# Reading a nanobody interface on glutaminyl-peptide cyclotransferase

The surface covered here is a mostly greasy patch of strand and loop, with aromatic rings, aliphatic side chains and prolines, and a few charged residues among them. It belongs to glutaminyl-peptide cyclotransferase from Alphaproteobacteria, an enzyme family that converts N-terminal glutamine to pyroglutamate. The binder is a nanobody, which meets the patch with its three variable loops, CDR1 to CDR3. All structures and all outcomes below are computed, not measured, so every effect on binding is a prediction.

Target sequence: MALALPAAAPQTPPATPVAAPAPPPVEKPILVHSYPHDSTAFTEGLLIADGALYESTGREGQSVIRQVDLTSGKTLRQATVPDGLFGEGIVAWGPELRSVTWHGGRGFRWSRPGLKKLGEWKYAGEGWAMTDDGHQIILSDGTSRLRFLNPATMAVARTLDVTVNGRPLKYLNELEYIDGQIWANVWMTPYIVRIDPGSGEVKGVVDLSELVARAGVTDRDSVANGIAYDRAKHRIFVTGKNWPELYEIRLNSSVR

Starting nanobody sequence: QVQLVESGGGLVQAGGSLRLSCVVSGSIDLNSETGWYRQAPGKQRELVAAIHSVGITKYVDSVKGRFTISKDNAKKTVYLQMNSLKPEDTADYFCNLRNFLSGRRQVWGQGTQVTVSS

Folding the sequences together gives this model.
Amino acid sequence: MALALPAAAPQTPPATPVAAPAPPPVEKPILVHSYPHDSTAFTEGLLIADGALYESTGREGQSVIRQVDLTSGKTLRQATVPDGLFGEGIVAWGPELRSVTWHGGRGFRWSRPGLKKLGEWKYAGEGWAMTDDGHQIILSDGTSRLRFLNPATMAVARTLDVTVNGRPLKYLNELEYIDGQIWANVWMTPYIVRIDPGSGEVKGVVDLSELVARAGVTDRDSVANGIAYDRAKHRIFVTGKNWPELYEIRLNSSVR
Amino acid sequence: QVQLVESGGGLVQAGGSLRLSCVVSGSIDLNSETGWYRQAPGKQRELVAAIHSVGITKYVDSVKGRFTISKDNAKKTVYLQMNSLKPEDTADYFCNLRNFLSGRRQVWGQGTQVTVSS
Repeated sequence: MALALPAAAPQTPPATPVAAPAPPPVEKPILVHSYPHDSTAFTEGLLIADGALYESTGREGQSVIRQVDLTSGKTLRQATVPDGLFGEGIVAWGPELRSVTWHGGRGFRWSRPGLKKLGEWKYAGEGWAMTDDGHQIILSDGTSRLRFLNPATMAVARTLDVTVNGRPLKYLNELEYIDGQIWANVWMTPYIVRIDPGSGEVKGVVDLSELVARAGVTDRDSVANGIAYDRAKHRIFVTGKNWPELYEIRLNSSVR
Repeated sequence: QVQLVESGGGLVQAGGSLRLSCVVSGSIDLNSETGWYRQAPGKQRELVAAIHSVGITKYVDSVKGRFTISKDNAKKTVYLQMNSLKPEDTADYFCNLRNFLSGRRQVWGQGTQVTVSS
């Protein structure tokens, strides 16, 4: 059964369209290993510094910063976030951890590994998460803009507008700096984005949807959040709020 | 209640193009994803492309580089631009909306037929 189609107006042999920028590739990570994770932890920050795993947890009156044994998931030491504040992300800088809180613009400095409070610092607006690129501290606040802070003063030195497919990408949450890119959980999604720190353009997406399913959580607040990188061993770890496991992952794209 | 209305299907020669539209009525929350699925006779329904409310897109390998999913928030419309069509793209195409975090609630449109002739 052949139908005659109305002919489209003939065009010159298809000009190779000027390549619209391809959307960033999306890949599911390879699960390398599962580790226990405290299912009561409302994870707001996760990092590895000098081989030690540190986690910051949220919820007013319940927030802690702690060193965690990777293999067992047990707390080795912890400190309470002051004044019942809702704890948020952390970053390691020299001999310190530095932390933010959700509201009120109060941050704290902690000795590492001892986790003694050394002082406070202040910032405008909300604080969600932090990482560093070796030169500056990078702060997310749930908007599409990242703040780069001078680590000596914690003052904003520059900002970066993050885009995906040419549009602002909001809800940037837990952060990690891996192989020259900023990795960010996107709040309320199973996605981690890999951001070019110069342009703010998302260059790739890590789809955690199978790991979210594996974690077995159903509460809407128990989102994927937390990325840790062991730079010395090139190991990447992810978890989520109230997840019973922490996952070691690898990307196919990073193999070569 | 959310409703999905597809349009833009039809008959087209191999190498040609079509643009499918899916008009979404009702409210869409930030943890939702709208996608296009297709089903050829005797085959299972498969994902073709999806776009998350935050703007992240996904594609099945067989359509990468040929199909583009996009949305217009003002018109509450999700588009599938299909270029370089092949006879194996012949199928019923369905718009779908799903939520990643709460249950497995999905909403489906009625479908629109795409036929690619050689």

Residues are numbered sequentially along each chain, not by an antibody scheme. On the target, Leu169, Tyr171, Val186, Tyr191 and Val205 give the patch its hydrophobic character, Trp187 to Pro190 form a neighbouring loop, and Asp207 and Arg220 bring opposite charges. In the starting model, the nanobody's CDR1 places Leu30 against target Tyr171 and Met188, while Glu33 hydrogen-bonds to target Tyr191. CDR2 supplies Val54 and Ile56 to the hydrophobic area and Lys58 to target Val26. CDR3 sets Phe100 against target Pro190 and Leu101 against target Met188.

Each round below tests its substitutions on the baseline, meaning the best design so far.

Round 1. The substitution is Thr57 to Val, in the nanobody's CDR2. Predicted affinity is essentially unchanged, and the baseline stays as it was. Thr57 makes only light contact with target Pro23, Val26 and Asn165, whereas Val57 settles against Pro23. The backbone hydrogen bond from neighbouring Gly55 to target Asn165 disappears in the model. The small hydrophobic gain may offset that loss.

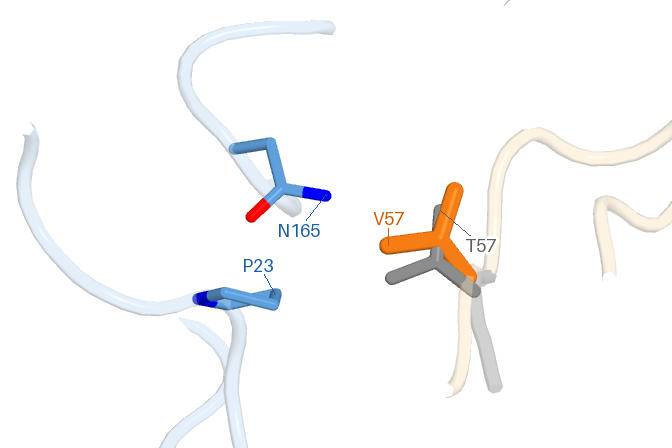
Thr57 to Val in close-up, with the old side chain in gray, the new one in orange, and target residues Pro23 and Asn165 in blue. Throughout, dashed lines are the polar contacts of just the one model drawn; the text goes by what most predictions agree on, which may be fewer bonds.

Round 2. The substitution is Asn31 to Asp, in CDR1. It is predicted to improve binding, and Asp31 joins the baseline. Asn31 only grazes target Met188. Asp31 packs against that residue and also forms a salt bridge with target Arg220. Nearby, Leu30 picks up contact with target Trp187 and Leu101 with target Val223. A negative charge close to a positive one is a likely contributor.

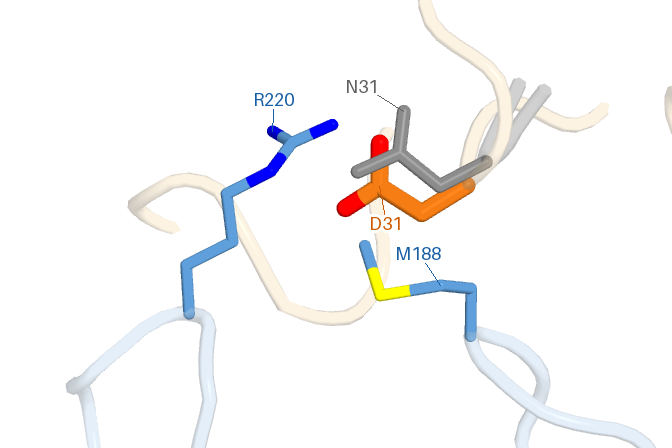
Asn31 to Asp, shown with target residues Met188 and Arg220.

Round 3. The substitution is Phe100 to Ser, in CDR3. It comes out level with the baseline in the prediction, so Phe100 stays. Phe100 lies on target Pro190 and Ser209; the much smaller Ser100 keeps the Pro190 contact but loses Ser209. Leu101 next door gains contact with target Thr189, which may compensate for the missing aromatic ring.

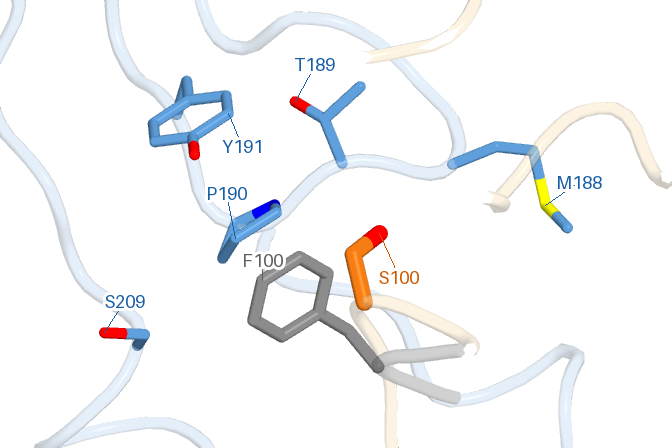
Phe100 to Ser, shown with target residues Met188, Thr189, Pro190, Tyr191 and Ser209.

Round 4. Four substitutions go in together: Asp31 to Ser and Ser32 to Asn in CDR1, with Phe100 to Ser and Gln106 to Glu in CDR3. Predicted binding is neither stronger nor weaker to any clear degree, and the baseline is kept. Ser31 loses the salt bridge to target Arg220 and touches Met188 only lightly. Ser100 again holds Pro190 while Leu101 gains Thr189. Positions 32 and 106 have no steady target contact before or after. Gains and losses may cancel, but the combination cannot show which substitution does what.

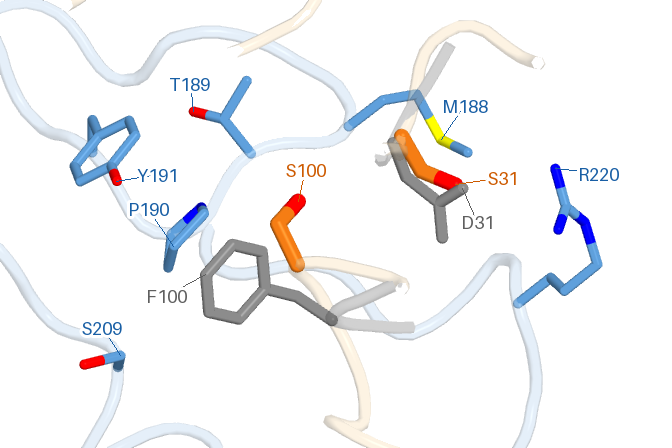
Asp31 to Ser and Phe100 to Ser, shown with target residues Met188, Thr189, Pro190, Tyr191, Ser209 and Arg220.

Round 5. Another four are combined: Glu33 to Thr in CDR1, Ile56 to Asp in CDR2, and Leu101 to Met with Ser102 to Asn in CDR3. The set is predicted to impair binding severely, and the baseline stands. In the baseline, Glu33 hydrogen-bonds to target Tyr191, Ile56 packs against Leu169, Tyr191 and Val205, Leu101 covers Met188 and Val223, and Ser102 hydrogen-bonds to Arg220. The variant has no reliable modelled placement, so its new contacts cannot be described. Putting a charged Asp where Ile56 sits among hydrophobic residues is a plausible problem, though the blame cannot be divided.

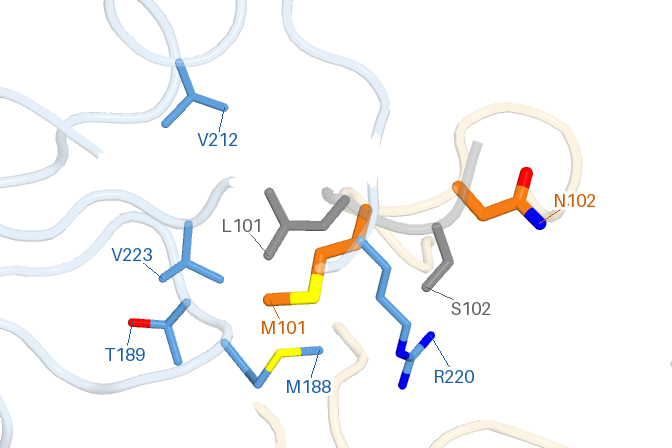
Leu101 to Met and Ser102 to Asn, laid onto the earlier design's pose, with target residues Met188, Thr189, Val212, Arg220 and Val223.

Round 6. The substitution is Val54 to Thr, in CDR2. Predicted affinity falls sharply, and Val54 is retained. This valine nestles among target Leu169, Tyr171, Val186 and Thr189. With threonine, the model no longer settles on a trustworthy pose. The two side chains are similar in size, so the added polarity in a largely hydrophobic setting is the likelier difficulty.

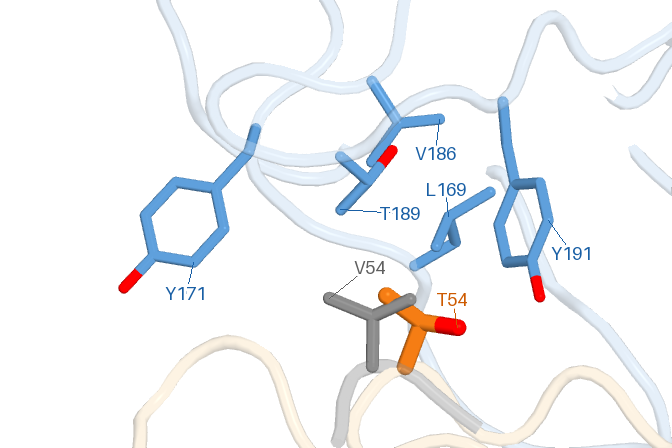
Val54 to Thr, shown with target residues Leu169, Tyr171, Val186, Thr189 and Tyr191.

Round 7. The substitution is Lys58 to Arg, in CDR2. It comes out behind in the prediction, and Lys58 remains. In the baseline, Lys58 packs on target Val26, hydrogen-bonds to Tyr191 and forms a salt bridge with Asp207. Arg58 keeps only the Val26 contact, and the distant salt bridge between Asp31 and target Arg220 is lost as well. Positive charge alone seems insufficient here; the larger arginine may not fit the lysine's role.

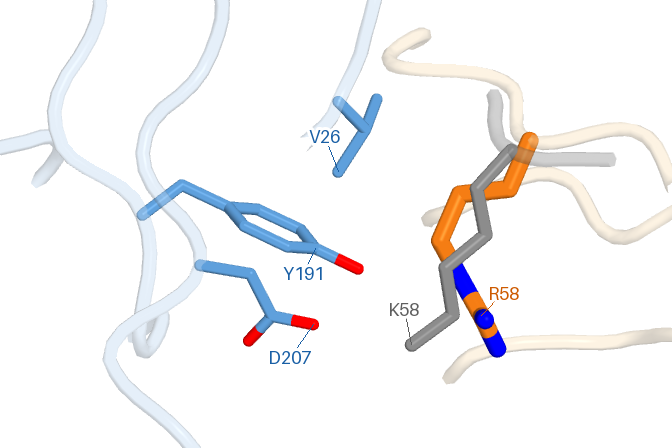
Lys58 to Arg, shown with target residues Val26, Tyr191 and Asp207.

Round 8. Four substitutions are made at once: Leu30 to Ile, Ser32 to Glu and Thr34 to Ile in CDR1, plus Phe100 to Ser in CDR3. The modelled interface improves, and all four enter the baseline. Ile30 keeps target Trp187 and Met188 but gives up Tyr171. Leu101 trades Val223 for Thr189 and Pro190, while Ser100 still meets Pro190. Positions 32 and 34 have no steady target contact in either version. These contacts do not clearly explain the gain, and no single substitution can claim it.

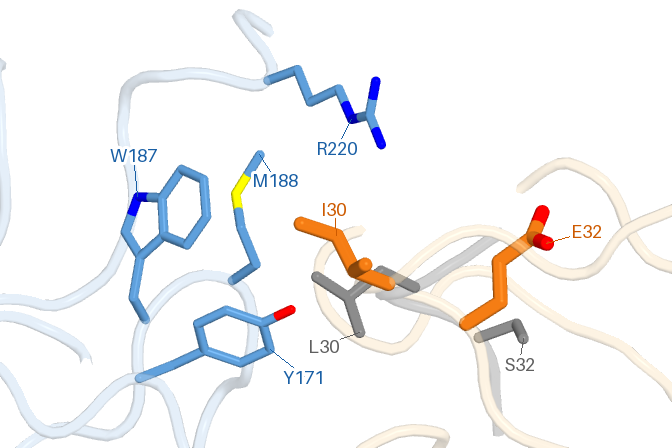
Leu30 to Ile and Ser32 to Glu, shown with target residues Tyr171, Trp187, Met188 and Arg220.

Round 9. The substitution is Asp31 to Met, in CDR1. Predicted binding is weaker, and Asp31 stays. Met31 packs on target Met188 and Arg220 but cannot form the salt bridge; Asp29 takes up that pairing with Arg220 instead. Ile30, meanwhile, loses target Trp187. The bulkier methionine may be crowding its neighbour out of a useful contact.

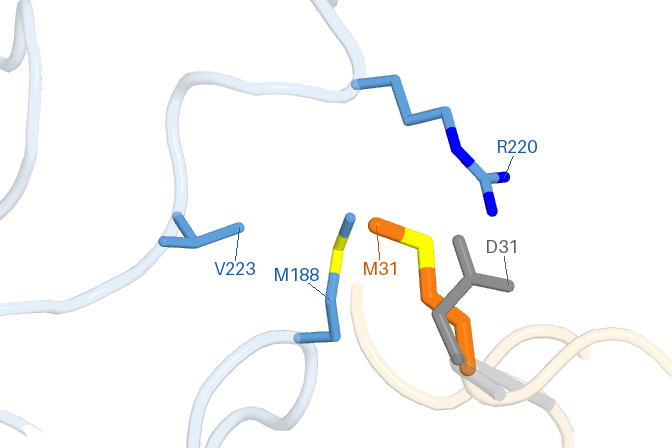
Asp31 to Met, shown with target residues Met188, Arg220 and Val223.

Round 10. The same position is tested with Asp31 to Trp. The modelled interface deteriorates badly, leaving the baseline untouched. Trp31 also lies on target Met188 and Arg220, and again Ile30 loses Trp187. Here no replacement salt bridge to Arg220 appears. A large aromatic side chain seems too bulky for this spot, even with hydrophobic surface nearby.

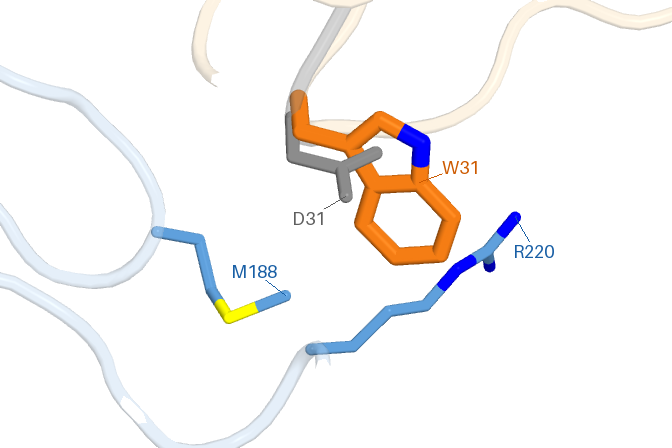
Asp31 to Trp, shown with target residues Met188 and Arg220.

Round 11. The substitution is Ser100 to Lys, in CDR3. Predicted binding is far weaker, and Ser100 is kept. Ser100 rests against target Pro190, but the lysine variant yields no dependable pose from which to read contacts. Since the large, uncharged Phe100 was tolerated earlier, the positive charge is a more likely culprit than size alone.

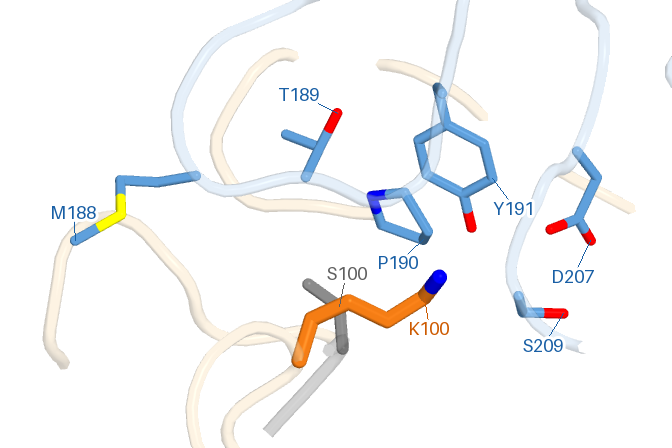
Ser100 to Lys, laid onto the earlier design's pose, with target residues Met188, Thr189, Pro190, Tyr191, Asp207 and Ser209.

Round 12. The substitution is Glu33 to Gln, in CDR1. Predicted affinity falls, and Glu33 holds its place. The hydrogen bond from Glu33 to target Tyr191 gives way to a faint touch from Gln33. Ser100 also loses its contact with target Pro190. Glutamine is close in size and still polar, so the missing negative charge probably matters.

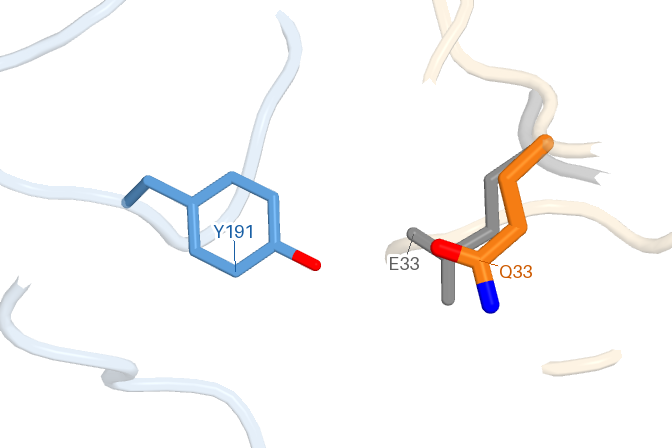
Glu33 to Gln, shown with target residue Tyr191.

Round 13. The substitution is Asp31 to Ser, in CDR1. It comes out ahead in the prediction, and Ser31 enters the baseline. Ser31 still packs on target Met188. The salt bridge to target Arg220 is not lost to the interface, because Asp29 now makes it. A small side chain at position 31 appears to suit this arrangement, with the charge supplied from nearby.

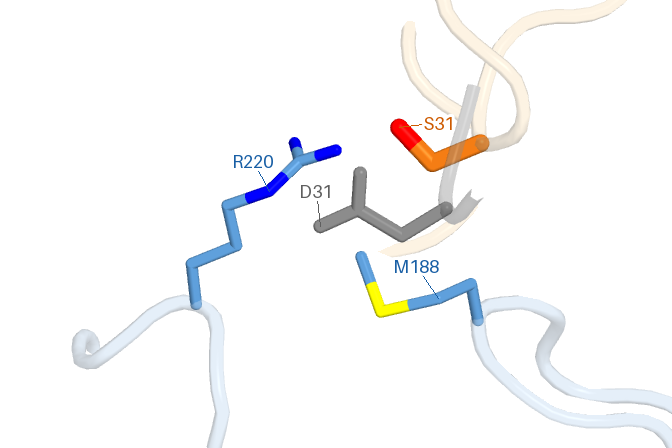
Asp31 to Ser, shown with target residues Met188 and Arg220.

Round 14. Ser53 to Leu and Thr57 to Ala in CDR2 are joined by Ser100 to Leu and Leu101 to Ala in CDR3. Together they are predicted to impair binding by a wide margin, and the baseline is unchanged. The whole pose shifts. Thr57's hydrogen bond to target Asn165 is gone, as is Gly55's backbone hydrogen bond to the same residue. Leu100 reaches Pro190 and Tyr191, but Ala101 gives up Met188 and Thr189 for a slight touch on Val212. Ile30 loses Trp187, and Val54 loses Thr189. Shrinking Leu101 may contribute, but the four effects cannot be separated.

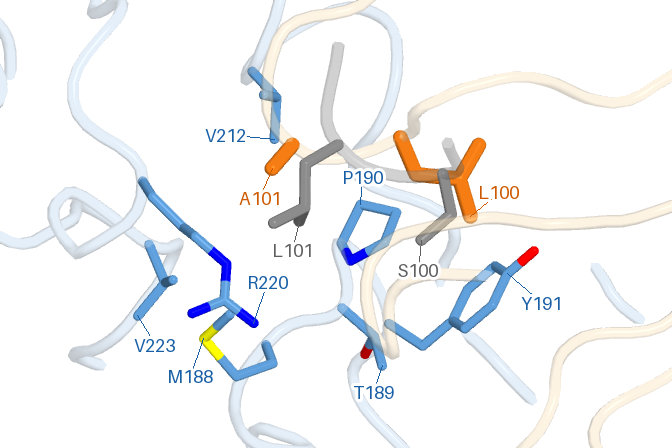
Ser100 to Leu and Leu101 to Ala, shown with target residues Met188, Thr189, Pro190, Tyr191, Val212, Arg220 and Val223.

Round 15. The substitution is Lys58 to Val, in CDR2. Predicted binding is weaker, so Lys58 is retained. Val58 keeps the contact with target Val26 but loses both the hydrogen bond to Tyr191 and the salt bridge with Asp207. An uncharged side chain cannot pair with that aspartate, which likely explains the drop.

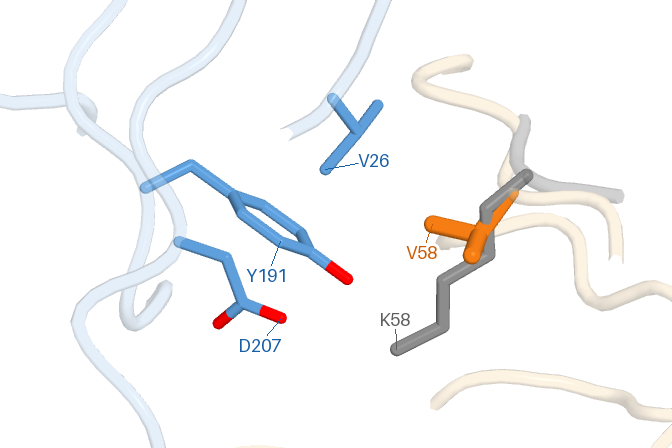
Lys58 to Val, shown with target residues Val26, Tyr191 and Asp207.

Round 16. The substitution is Ser102 to Thr, in CDR3. The prediction shows no meaningful change, and Ser102 stays. Neither side chain has a steady target contact in this context, which fits the flat result.

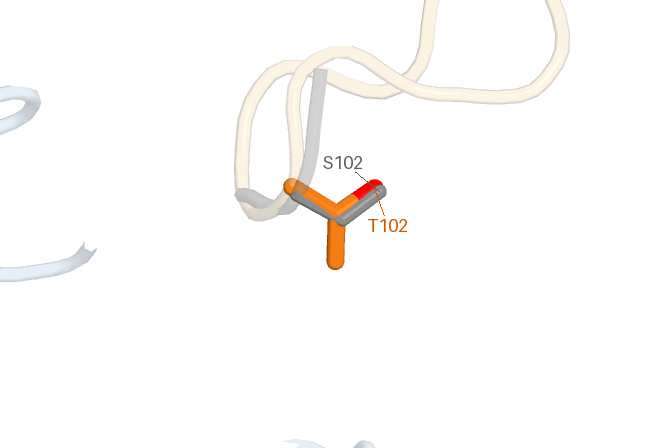
Ser102 to Thr, at a position with no target residue close enough to be drawn.

Round 17. The substitution is Asp29 to Gly, in CDR1. Predicted affinity holds steady, and the baseline keeps Asp29. Gly29 has no side chain to maintain the salt bridge with target Arg220. In its absence, Ser31 forms a hydrogen bond to the backbone of target Met188, which may make up for the loss.

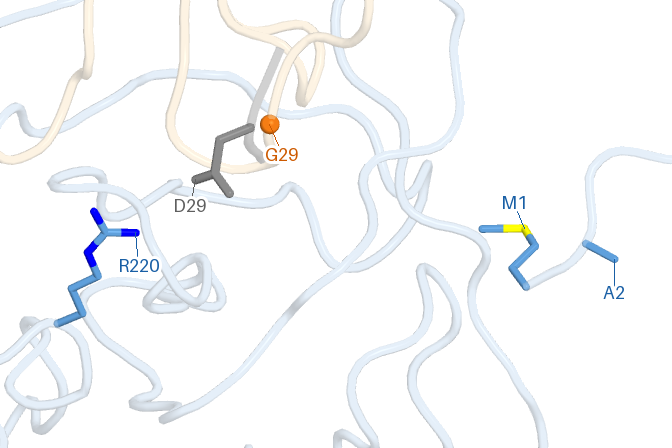
Asp29 to Gly, shown with target residues Met1, Ala2 and Arg220.

The best design overall is the baseline set in round 13. Relative to the starting nanobody, it carries Leu30 to Ile, Asn31 to Ser, Ser32 to Glu, Thr34 to Ile and Phe100 to Ser. Its predicted binding is far stronger than the start's, and its modelled interface is confident.

Final nanobody sequence: QVQLVESGGGLVQAGGSLRLSCVVSGSIDISEEIGWYRQAPGKQRELVAAIHSVGITKYVDSVKGRFTISKDNAKKTVYLQMNSLKPEDTADYFCNLRNSLSGRRQVWGQGTQVTVSS

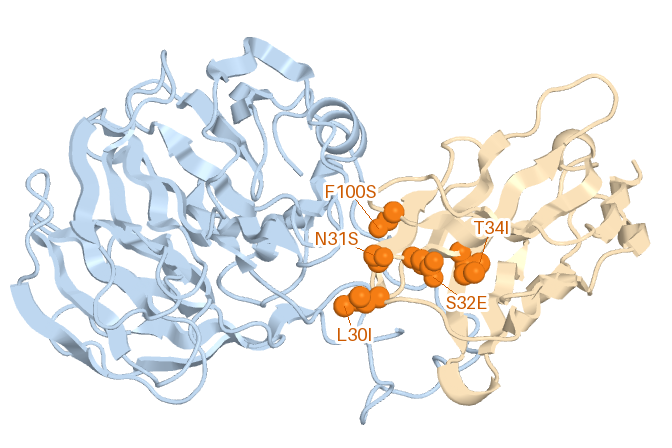
The whole final complex, with the target in pale blue, the nanobody in pale orange, and the side chains that differ from the start as orange spheres.

What does this target want from a binder? The predictions favor a hydrophobic core with a few well-placed charges. Val54 should stay nonpolar among target Leu169, Tyr171, Val186 and Thr189. Ile56 and Leu101 also look like hydrophobic anchors, though both were changed only in combinations. Glu33 is favored opposite target Tyr191, where even glutamine falls short. Lys58 is favored beside Tyr191 and Asp207: arginine keeps the charge and valine keeps the Val26 contact, yet neither does the whole job.

Position 31 favors something small or compact. Asp improves on Asn in the early context, Ser improves on Asp in the later one, and Met and Trp both fall behind. A charge pairing with target Arg220 can help, but the neutral result for Asp29 to Gly suggests it is not indispensable. At position 100, Ser and Phe are about equal when tested alone, whereas Lys is best avoided. Positions 57 and 102 tolerate the single changes tried, Val and Thr respectively. The contribution of Ile30, Glu32 and Ile34 remains unresolved, because they arrived together.